The binding site on this contact-dependent growth inhibition immunity protein from Curtobacterium poses a mixed chemical problem. Acidic side chains lie among amides, aromatic rings and small nonpolar patches, so a minibinder has to make up for the water it displaces from polar groups while fitting the surface between them. All structures and outcomes here are computed predictions, not measurements.

Target sequence: MDFRILTSANVERGAPALWNLLNAVFHADWRDDFDSARKALEADLSQYGSPDKQLVHEEAAELLANDLTDSQVEHFLELSGADLWIESELHMSGRAFARLIFDLTEDAA

Starting binder sequence: SSPEEIEIQKALRRQIYALIRDAGRLKARAEAIEKRHVDAAERLIAELDALEAQLESLLEEEPPDEVVKKALDEIQKAIEEIEAEIEELAQ

Predicted complex (target, then binder):
């Protein structure tokens, strides 16, 4: 998937597991239950079976391998519809956020 | 609304979001098996799309809590059946 040409359709079709993780975890009400985005991700991923985690892991790896800039990863997040501001709420760059998801899914055993 | 009613409504909204997440997770799984089972995967994705639309409608229309609860029970069962079918196809 060529992530340099990002559209809503490309994001959802090209990275469906990662898209869904971001879209579903960071819905409009997520801050009612979690005081940090990392905790929200960890709680959701703890319910994933190994095949589901592996899909997310592979898609995060592809994002990182395609040398997307921080701004391009932030745009990916925006197109996923996630209600999350990674720089102001996580104090992370876009690529650091992609790395976080890669790391959180690395133990897909 | 009383504090108790507000907490019930928050719990129902959390369940709606969790079911949307599950449906999307299963759509990603179905897309991964599509090569072997094109017709079955396409049917399952269409069913999950319909369930997601119903869940989004519950968020927008905000029907009475009893209506939401009944719909969520039915949708939960449908998602469980779809997941079982995906596991069967994935073996």
């Amino acid at each position: 998937m060529d992530f340099r040409i990002l559209t809503s359709a490309n994001v959802e079709r090209g990275a469906p597991a990662l898209w869904n993780l971001l879209n579903a975890v960071f819905h409009a009400d997520w801050r009612d239950d979690f005081d940090s985005a990392r905790k929200a991700l960890e709680a959701d991923l703890s319910q994933y079976g190994s095949p589901d985690k592996q899909l997310v892991h592979e898609e995060a790896a592809e994002l990182l391998a395609n040398d997307l800039t921080d701004s391009q990863v932030e745009h990916f997040l925006e197109l996923s519809g996630a209600d999350l501001w990674i720089e102001s709420e996580l104090h992370m760059s876009g690529r650091a956020f992609a790395r976080l998801i890669f790391d959180l899914t690395e133990d897909a055993a | 609304s009383s504090p108790e009613e507000i907490e019930i409504q928050k719990a129902l909204r959390r369940q709606i979001y969790a079911l949307i997440r599950d449906a999307g997770r299963l759509k990603a799984r179905a897309e991964a098996i599509e090569k072997r089972h094109v017709d079955a995967a396409e049917r399952l994705i269409a069913e999950l799309d319909a369930l997601e639309a119903q869940l989004e409608s519950l968020l927008e229309e905000e029907p009475p809590d009893e209506v939401v609860k009944k719909a969520l029970d039915e949708i939960q069962k449908a998602i469980e059946e779809i997941e079982a079918e995906i596991e069967e196809l994935a073996q």

The 91-residue starting design is the first baseline and has no reliably predicted pose. All mutations are in the binder.

## Variant 1

Helix 1 takes glutamate in place of Arg14, arginine in place of Lys27 and arginine in place of Ala28, none of which has assignable contacts. The variant ranks worse. Its placement is also uncertain, so contacts offer no explanation.

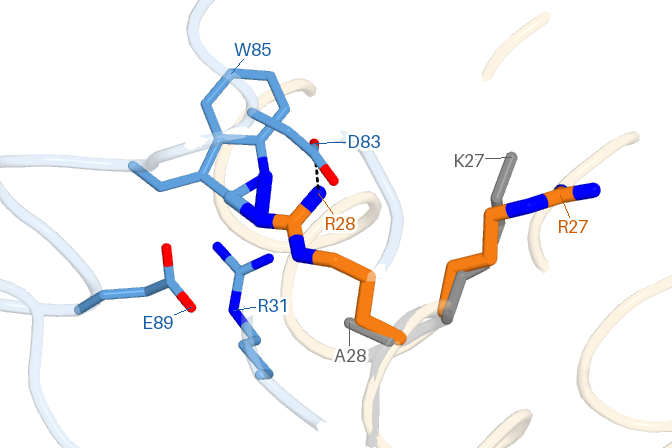
Arg27 and Arg28 (orange) and the old side chains (gray), with the old binder laid onto the new pose, beside target Arg31, Asp83, Trp85 and Glu89 (blue). The close-ups each come from a single predicted structure, whose polar contacts are dashed; only those that persist from model to model count as bonds in the text.

## Variant 2

The same baseline receives serine in place of Arg14, isoleucine in place of Arg21 and leucine in place of Ala28. This set underperforms in silico, again without a dependable pose to interpret.

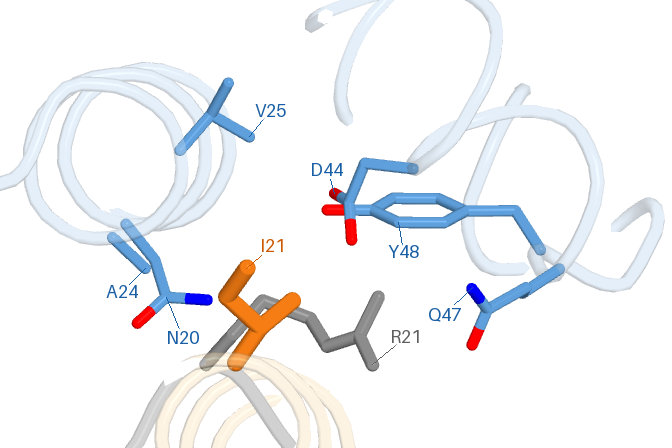
Isoleucine in place of Arg21, with target Asn20, Ala24, Asp44 and Tyr48.

## Variant 3

Tyrosine goes in place of Glu31, a helix 1 residue with no established partners. The design ranks far better and becomes the baseline. It now has a credible pose, with Tyr31 against target Arg13 and Pro16. The ring probably covers the proline and the arginine's hydrocarbon stem better than a carboxylate can.

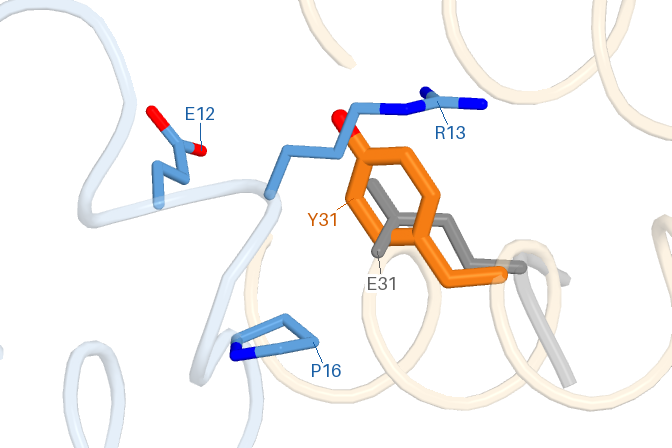
Tyrosine in place of Glu31, with target Glu12, Arg13 and Pro16.

## Variant 4

Helix 2 takes arginine in place of Glu52, which sits near the similarly charged target Glu12. The mutation is predicted to weaken binding greatly. Arg52 hydrogen-bonds to target Asn23 instead of pairing with Glu12, though this does not explain so large a loss.

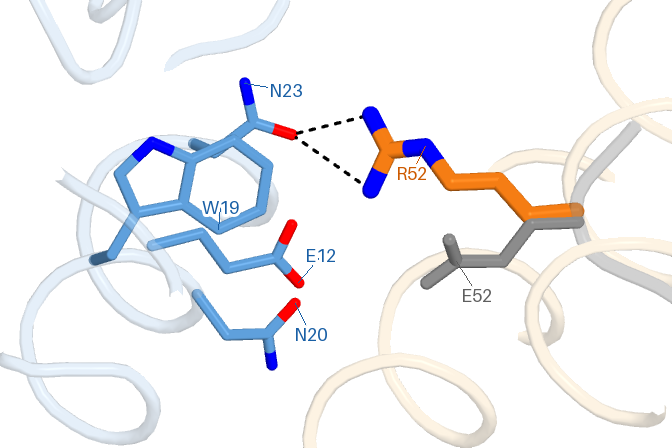
Arginine in place of Glu52, with target Glu12, Trp19 and Asn23.

## Variant 5

Arginine in place of Glu52 now accompanies asparagine in place of Arg21. On helix 1, Arg21 forms a salt bridge with target Asp44, hydrogen-bonds to Gln47, touches Ala24 and has a backbone hydrogen bond with Asn20. The pair ranks worse. Asn21 trades the salt bridge and the Gln47 bond for hydrogen bonds to target Asn20 and Asp44, while Arg52 again reaches target Asn23. The milder loss than in variant 4 suggests that Asn21 helps.

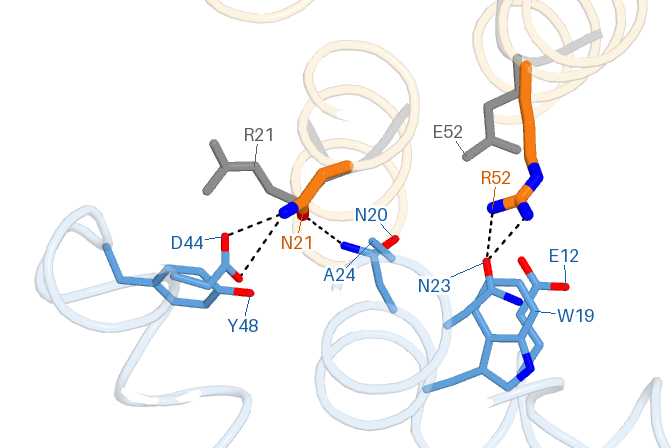
The new Asn21 and Arg52, with target Glu12, Asn20, Asn23 and Asp44.

## Variant 6

The mutations are threonine in place of Lys27, proline in place of Ala28 and tyrosine in place of Glu34. Lys27 and Glu34 form salt bridges with target Glu12 and Arg13 respectively, and Ala28 rests on target Pro16 and Ala17. The variant underperforms badly in silico and loses its defined pose. Proline may distort helix 1, but removing the charge pairs could also matter.

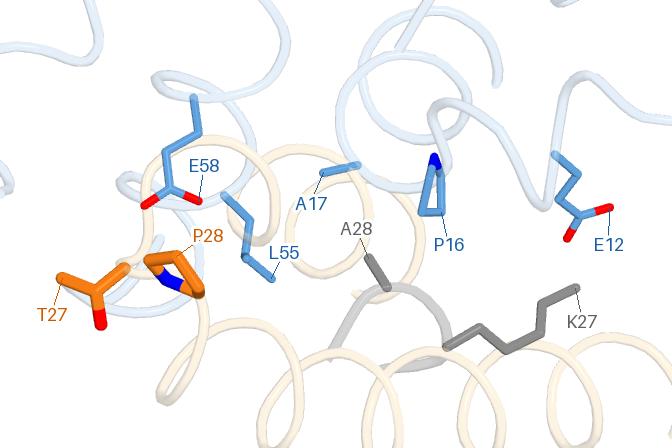
The new Thr27 and Pro28, laid onto the earlier pose, with target Glu12, Pro16 and Ala17.

## Variant 7

This variant has tyrosine in place of Gly24, tryptophan in place of Ala28 and glutamine in place of Glu34. Gly24 grazes target Asn20, and the other two make the contacts just described. It ranks far worse, with no trustworthy pose. Large rings at two small positions plausibly hold the helix off the target.

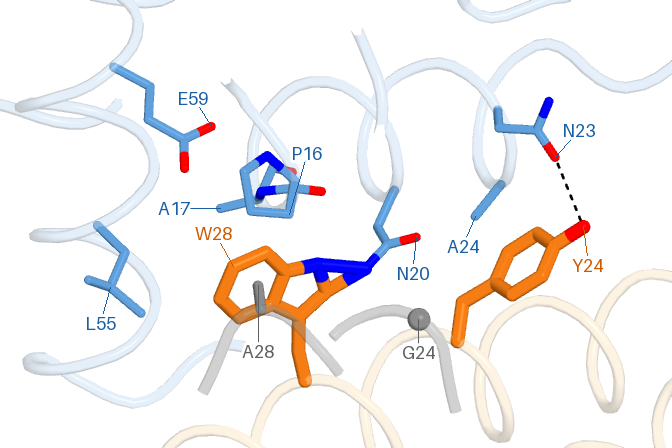
The new Tyr24 and Trp28, with target Pro16, Ala17 and Asn20.

## Variant 8

Proline goes in place of Val38, a helix 2 residue without lasting target contact. The ranking is essentially unchanged, and the baseline stays. Pro38 also remains off the interface, although binder Arg25 gains contact with target Tyr48.

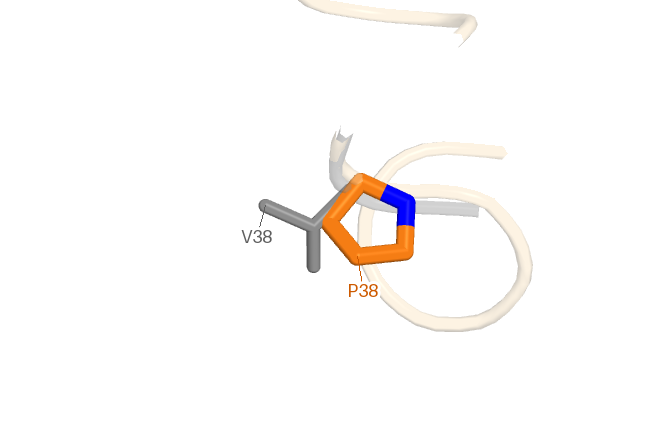
Proline in place of Val38, with no target residue nearby.

## Variant 9

Helix 1 takes lysine in place of Gln9, while helix 3 takes leucine in place of Ile82 and lysine in place of Ala84. None of the originals steadily touches the target. Predicted binding stays about level, probably because the replacements do not either, and they are dropped.

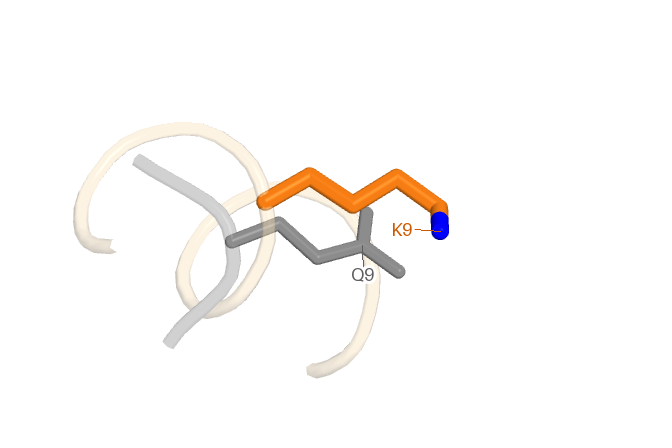
Lysine in place of Gln9, with no target residue in range.

## Variant 10

Asparagine in place of Arg21, the partner of target Asp44 and Gln47, joins proline in place of the noncontacting Val38. The combination outperforms the baseline in silico, and both mutations carry forward. Asn21 hydrogen-bonds to target Asn20 and Asp44 and keeps the backbone bond and Ala24 contact, while binder Arg29 loosens from target Pro51 and Leu55. Since Pro38 alone is neutral, the gain likely comes from the short amide fitting between its polar partners.

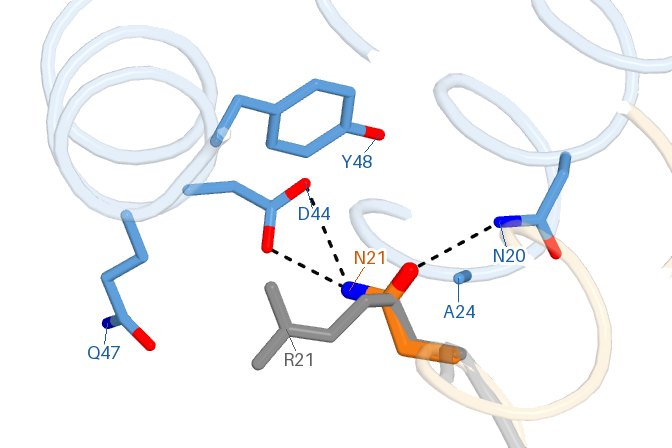
Asparagine in place of Arg21, with target Asn20, Ala24, Asp44 and Gln47.

## Variant 11

Two residues outside the interface change, with glutamate in place of Asp39 on helix 2 and isoleucine in place of Asp65 on helix 3. The variant ranks about the same and is not kept. Neither replacement engages the target, which likely explains the tie.

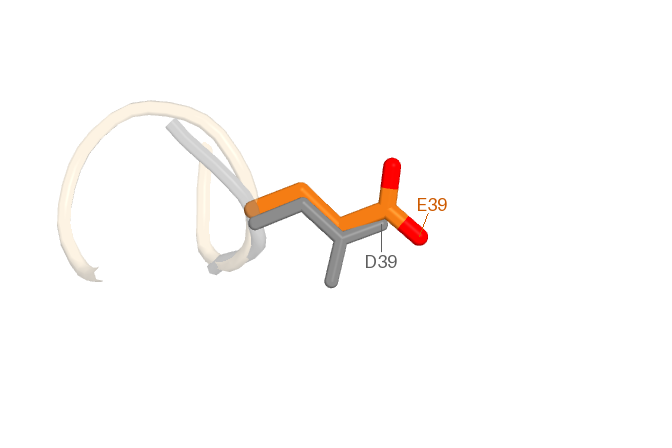
Glutamate in place of Asp39, with no target residue close by.

## Variant 12

Helix 1 takes histidine in place of Arg13, tyrosine in place of Arg14 and histidine in place of Asn21. The arginines pair with target Asp29 and Asp33 respectively, and Asn21 bonds to target Asn20 and Asp44. Together the mutations are predicted to weaken binding sharply. His21 keeps those bonds and adds target Tyr48, but His13 and Tyr14 disengage, and binder Tyr17 loses target His27 and Asp29. Release of this end of the helix is the likely cause.

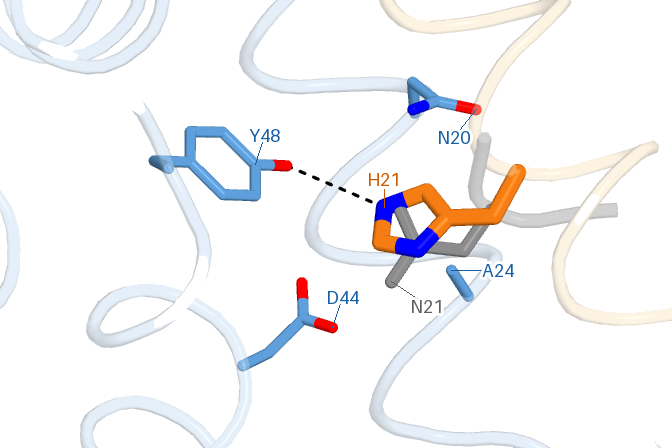
Histidine in place of Asn21, with target Asn20, Asp44 and Tyr48.

## Variant 13

Isoleucine goes in place of Lys27, the partner of target Glu12, and valine in place of Arg29, which skims target Pro51, Asp52 and Leu55. The result ranks worse. Ile27 has no steady partner, and Val29 only brushes Asp52 and Leu55. Removing positive charge beside target acids probably accounts for the decline.

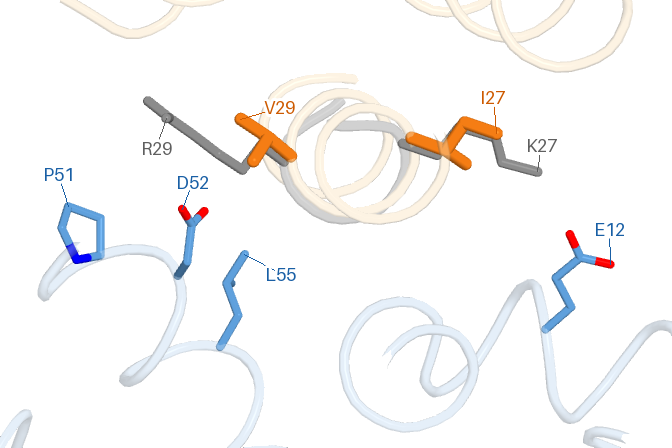
The new Ile27 and Val29, with target Glu12, Asp52 and Leu55.

## Variant 14

Lysine in place of Arg14, which lies against target Asp33 in a salt bridge, accompanies alanine in place of the lightly engaged Arg29. In silico, the pair underperforms. Lys14 keeps the bridge but not the packing, and Ala29 falls short of the target. Either loss could be responsible.

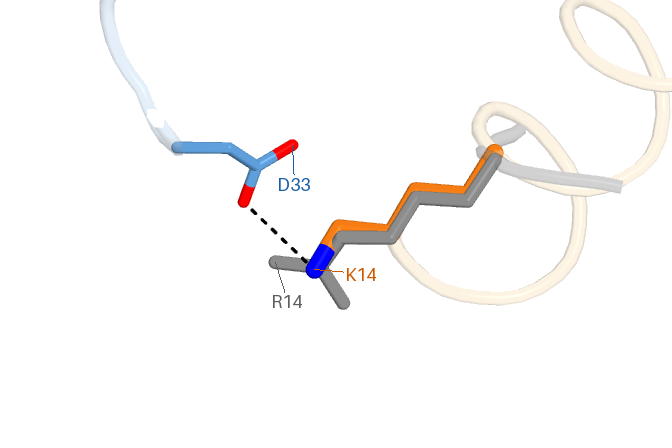
Lysine in place of Arg14, with target Asp33.

## Variant 15

Helix 1 receives threonine in place of Arg25, isoleucine in place of Ala28 and serine in place of Arg29. Arg25 lies on target Tyr48 and Asp52, Ala28 on Pro16 and Ala17, and Arg29 near Asp52. This ranks far worse. Thr25 merely grazes target Asn20, Ser29 disengages, and Ile28 extends its contacts to Asn20. Binder Asn21 loses its backbone bond and binder Ala32 leaves target Leu55, suggesting that added bulk lifts the helix while the arginines' hold is lost.

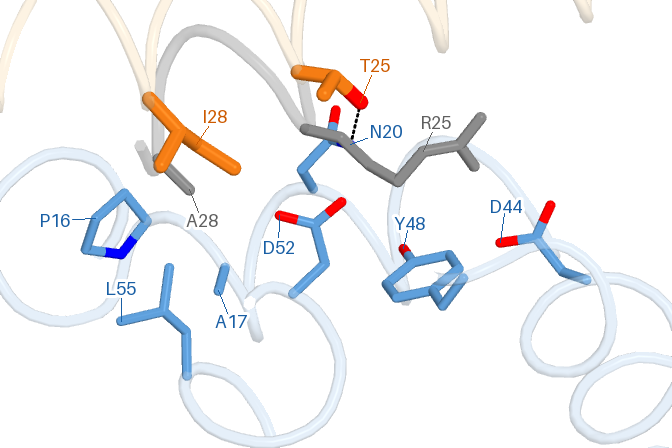
The new Thr25 and Ile28, with target Pro16, Asn20, Tyr48 and Asp52.

## Variant 16

The mutations are arginine in place of Tyr17, glutamate in place of Asp39 and arginine in place of Glu52. Tyr17 rests on target His27 and hydrogen-bonds to Asp29, Asp39 has no partner, and Glu52 lies near target Glu12. The set is predicted to strengthen binding and becomes the baseline.

Arg17 keeps the His27 contact and takes over the Asp29 salt bridge from binder Arg13, while Glu39 stays unengaged. Arg52 now pairs with target Glu12 and lies against Trp19, unlike in variants 4 and 5. Its value may depend on its surroundings, and no single mutation can be credited.

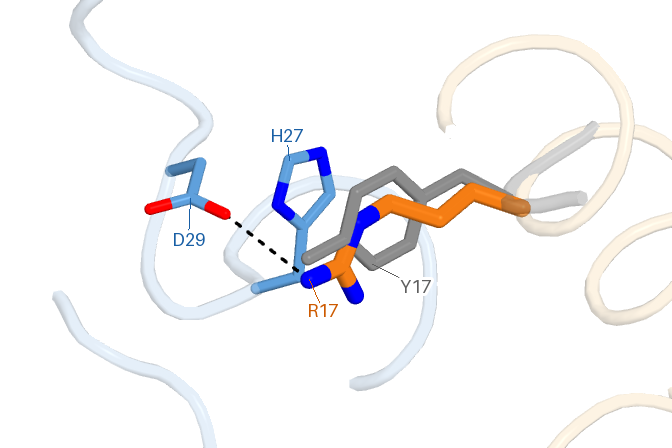
Arginine in place of Tyr17, with target His27 and Asp29.

## Variant 17

Asparagine goes in place of Gly24, which just meets target Asn20. The variant ranks far worse. Asn24 touches target Trp19 and Asn20, but binder Asn21 loses its backbone bond, and binder Lys27 and Ala32 lose their packing against target Glu12 and Leu55. The added side chain appears to act as a wedge.

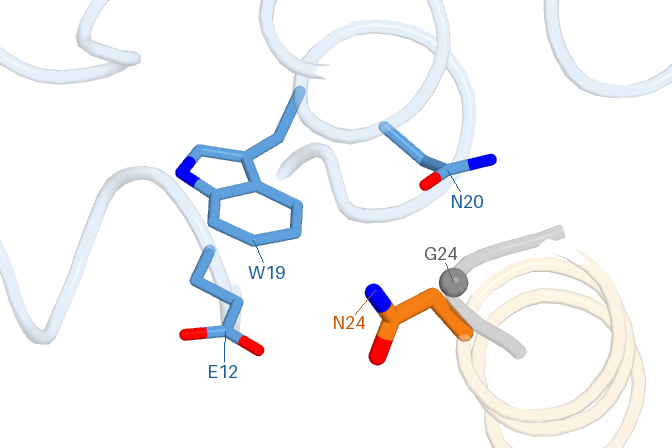
Asparagine in place of Gly24, with target Glu12, Trp19 and Asn20.

## What the predictions favor

Variant 16 is the best overall and ranks far better than the start, with a confidently predicted interface. It carries the new residues Arg17, Asn21, Tyr31, Pro38, Glu39 and Arg52.

Final sequence: SSPEEIEIQKALRRQIRALINDAGRLKARAYAIEKRHPEAAERLIAELDALRAQLESLLEEEPPDEVVKKALDEIQKAIEEIEAEIEELAQ

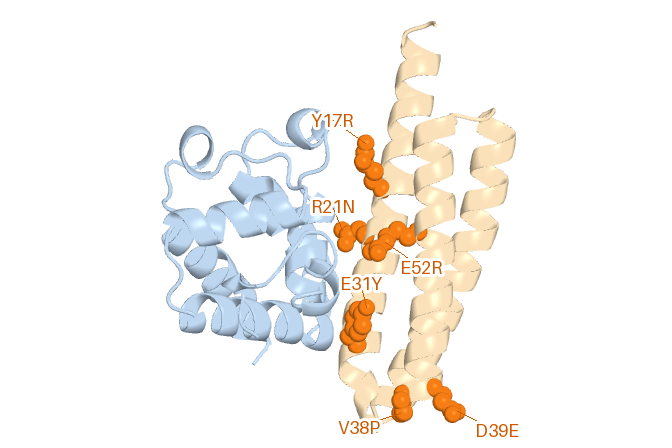
The final complex, with the target pale blue, the binder pale orange and side chains that differ from the start as orange spheres.

The predictions favor a close-lying helix 1 that offers positive side chains to the target's acids: Arg14 to Asp33, Arg17 to Asp29, Lys27 to Glu12, and Arg25 and Arg29 to Asp52. They also favor a compact amide at binder position 21, bonding to target Asn20 and Asp44, and an aromatic ring at 31, over target Arg13 and Pro16. Positive charge needs the right placement, since Arg52 on helix 2 accompanies a gain only when it reaches target Glu12.

The preferred fit keeps small residues where the helix approaches the target, at binder Gly24 and Ala28 and possibly the untested Ala32. The changes to avoid are added bulk at 24 and, on the evidence of combined mutations, bulk or proline at 28 and removal of the basic side chains facing the target's acids.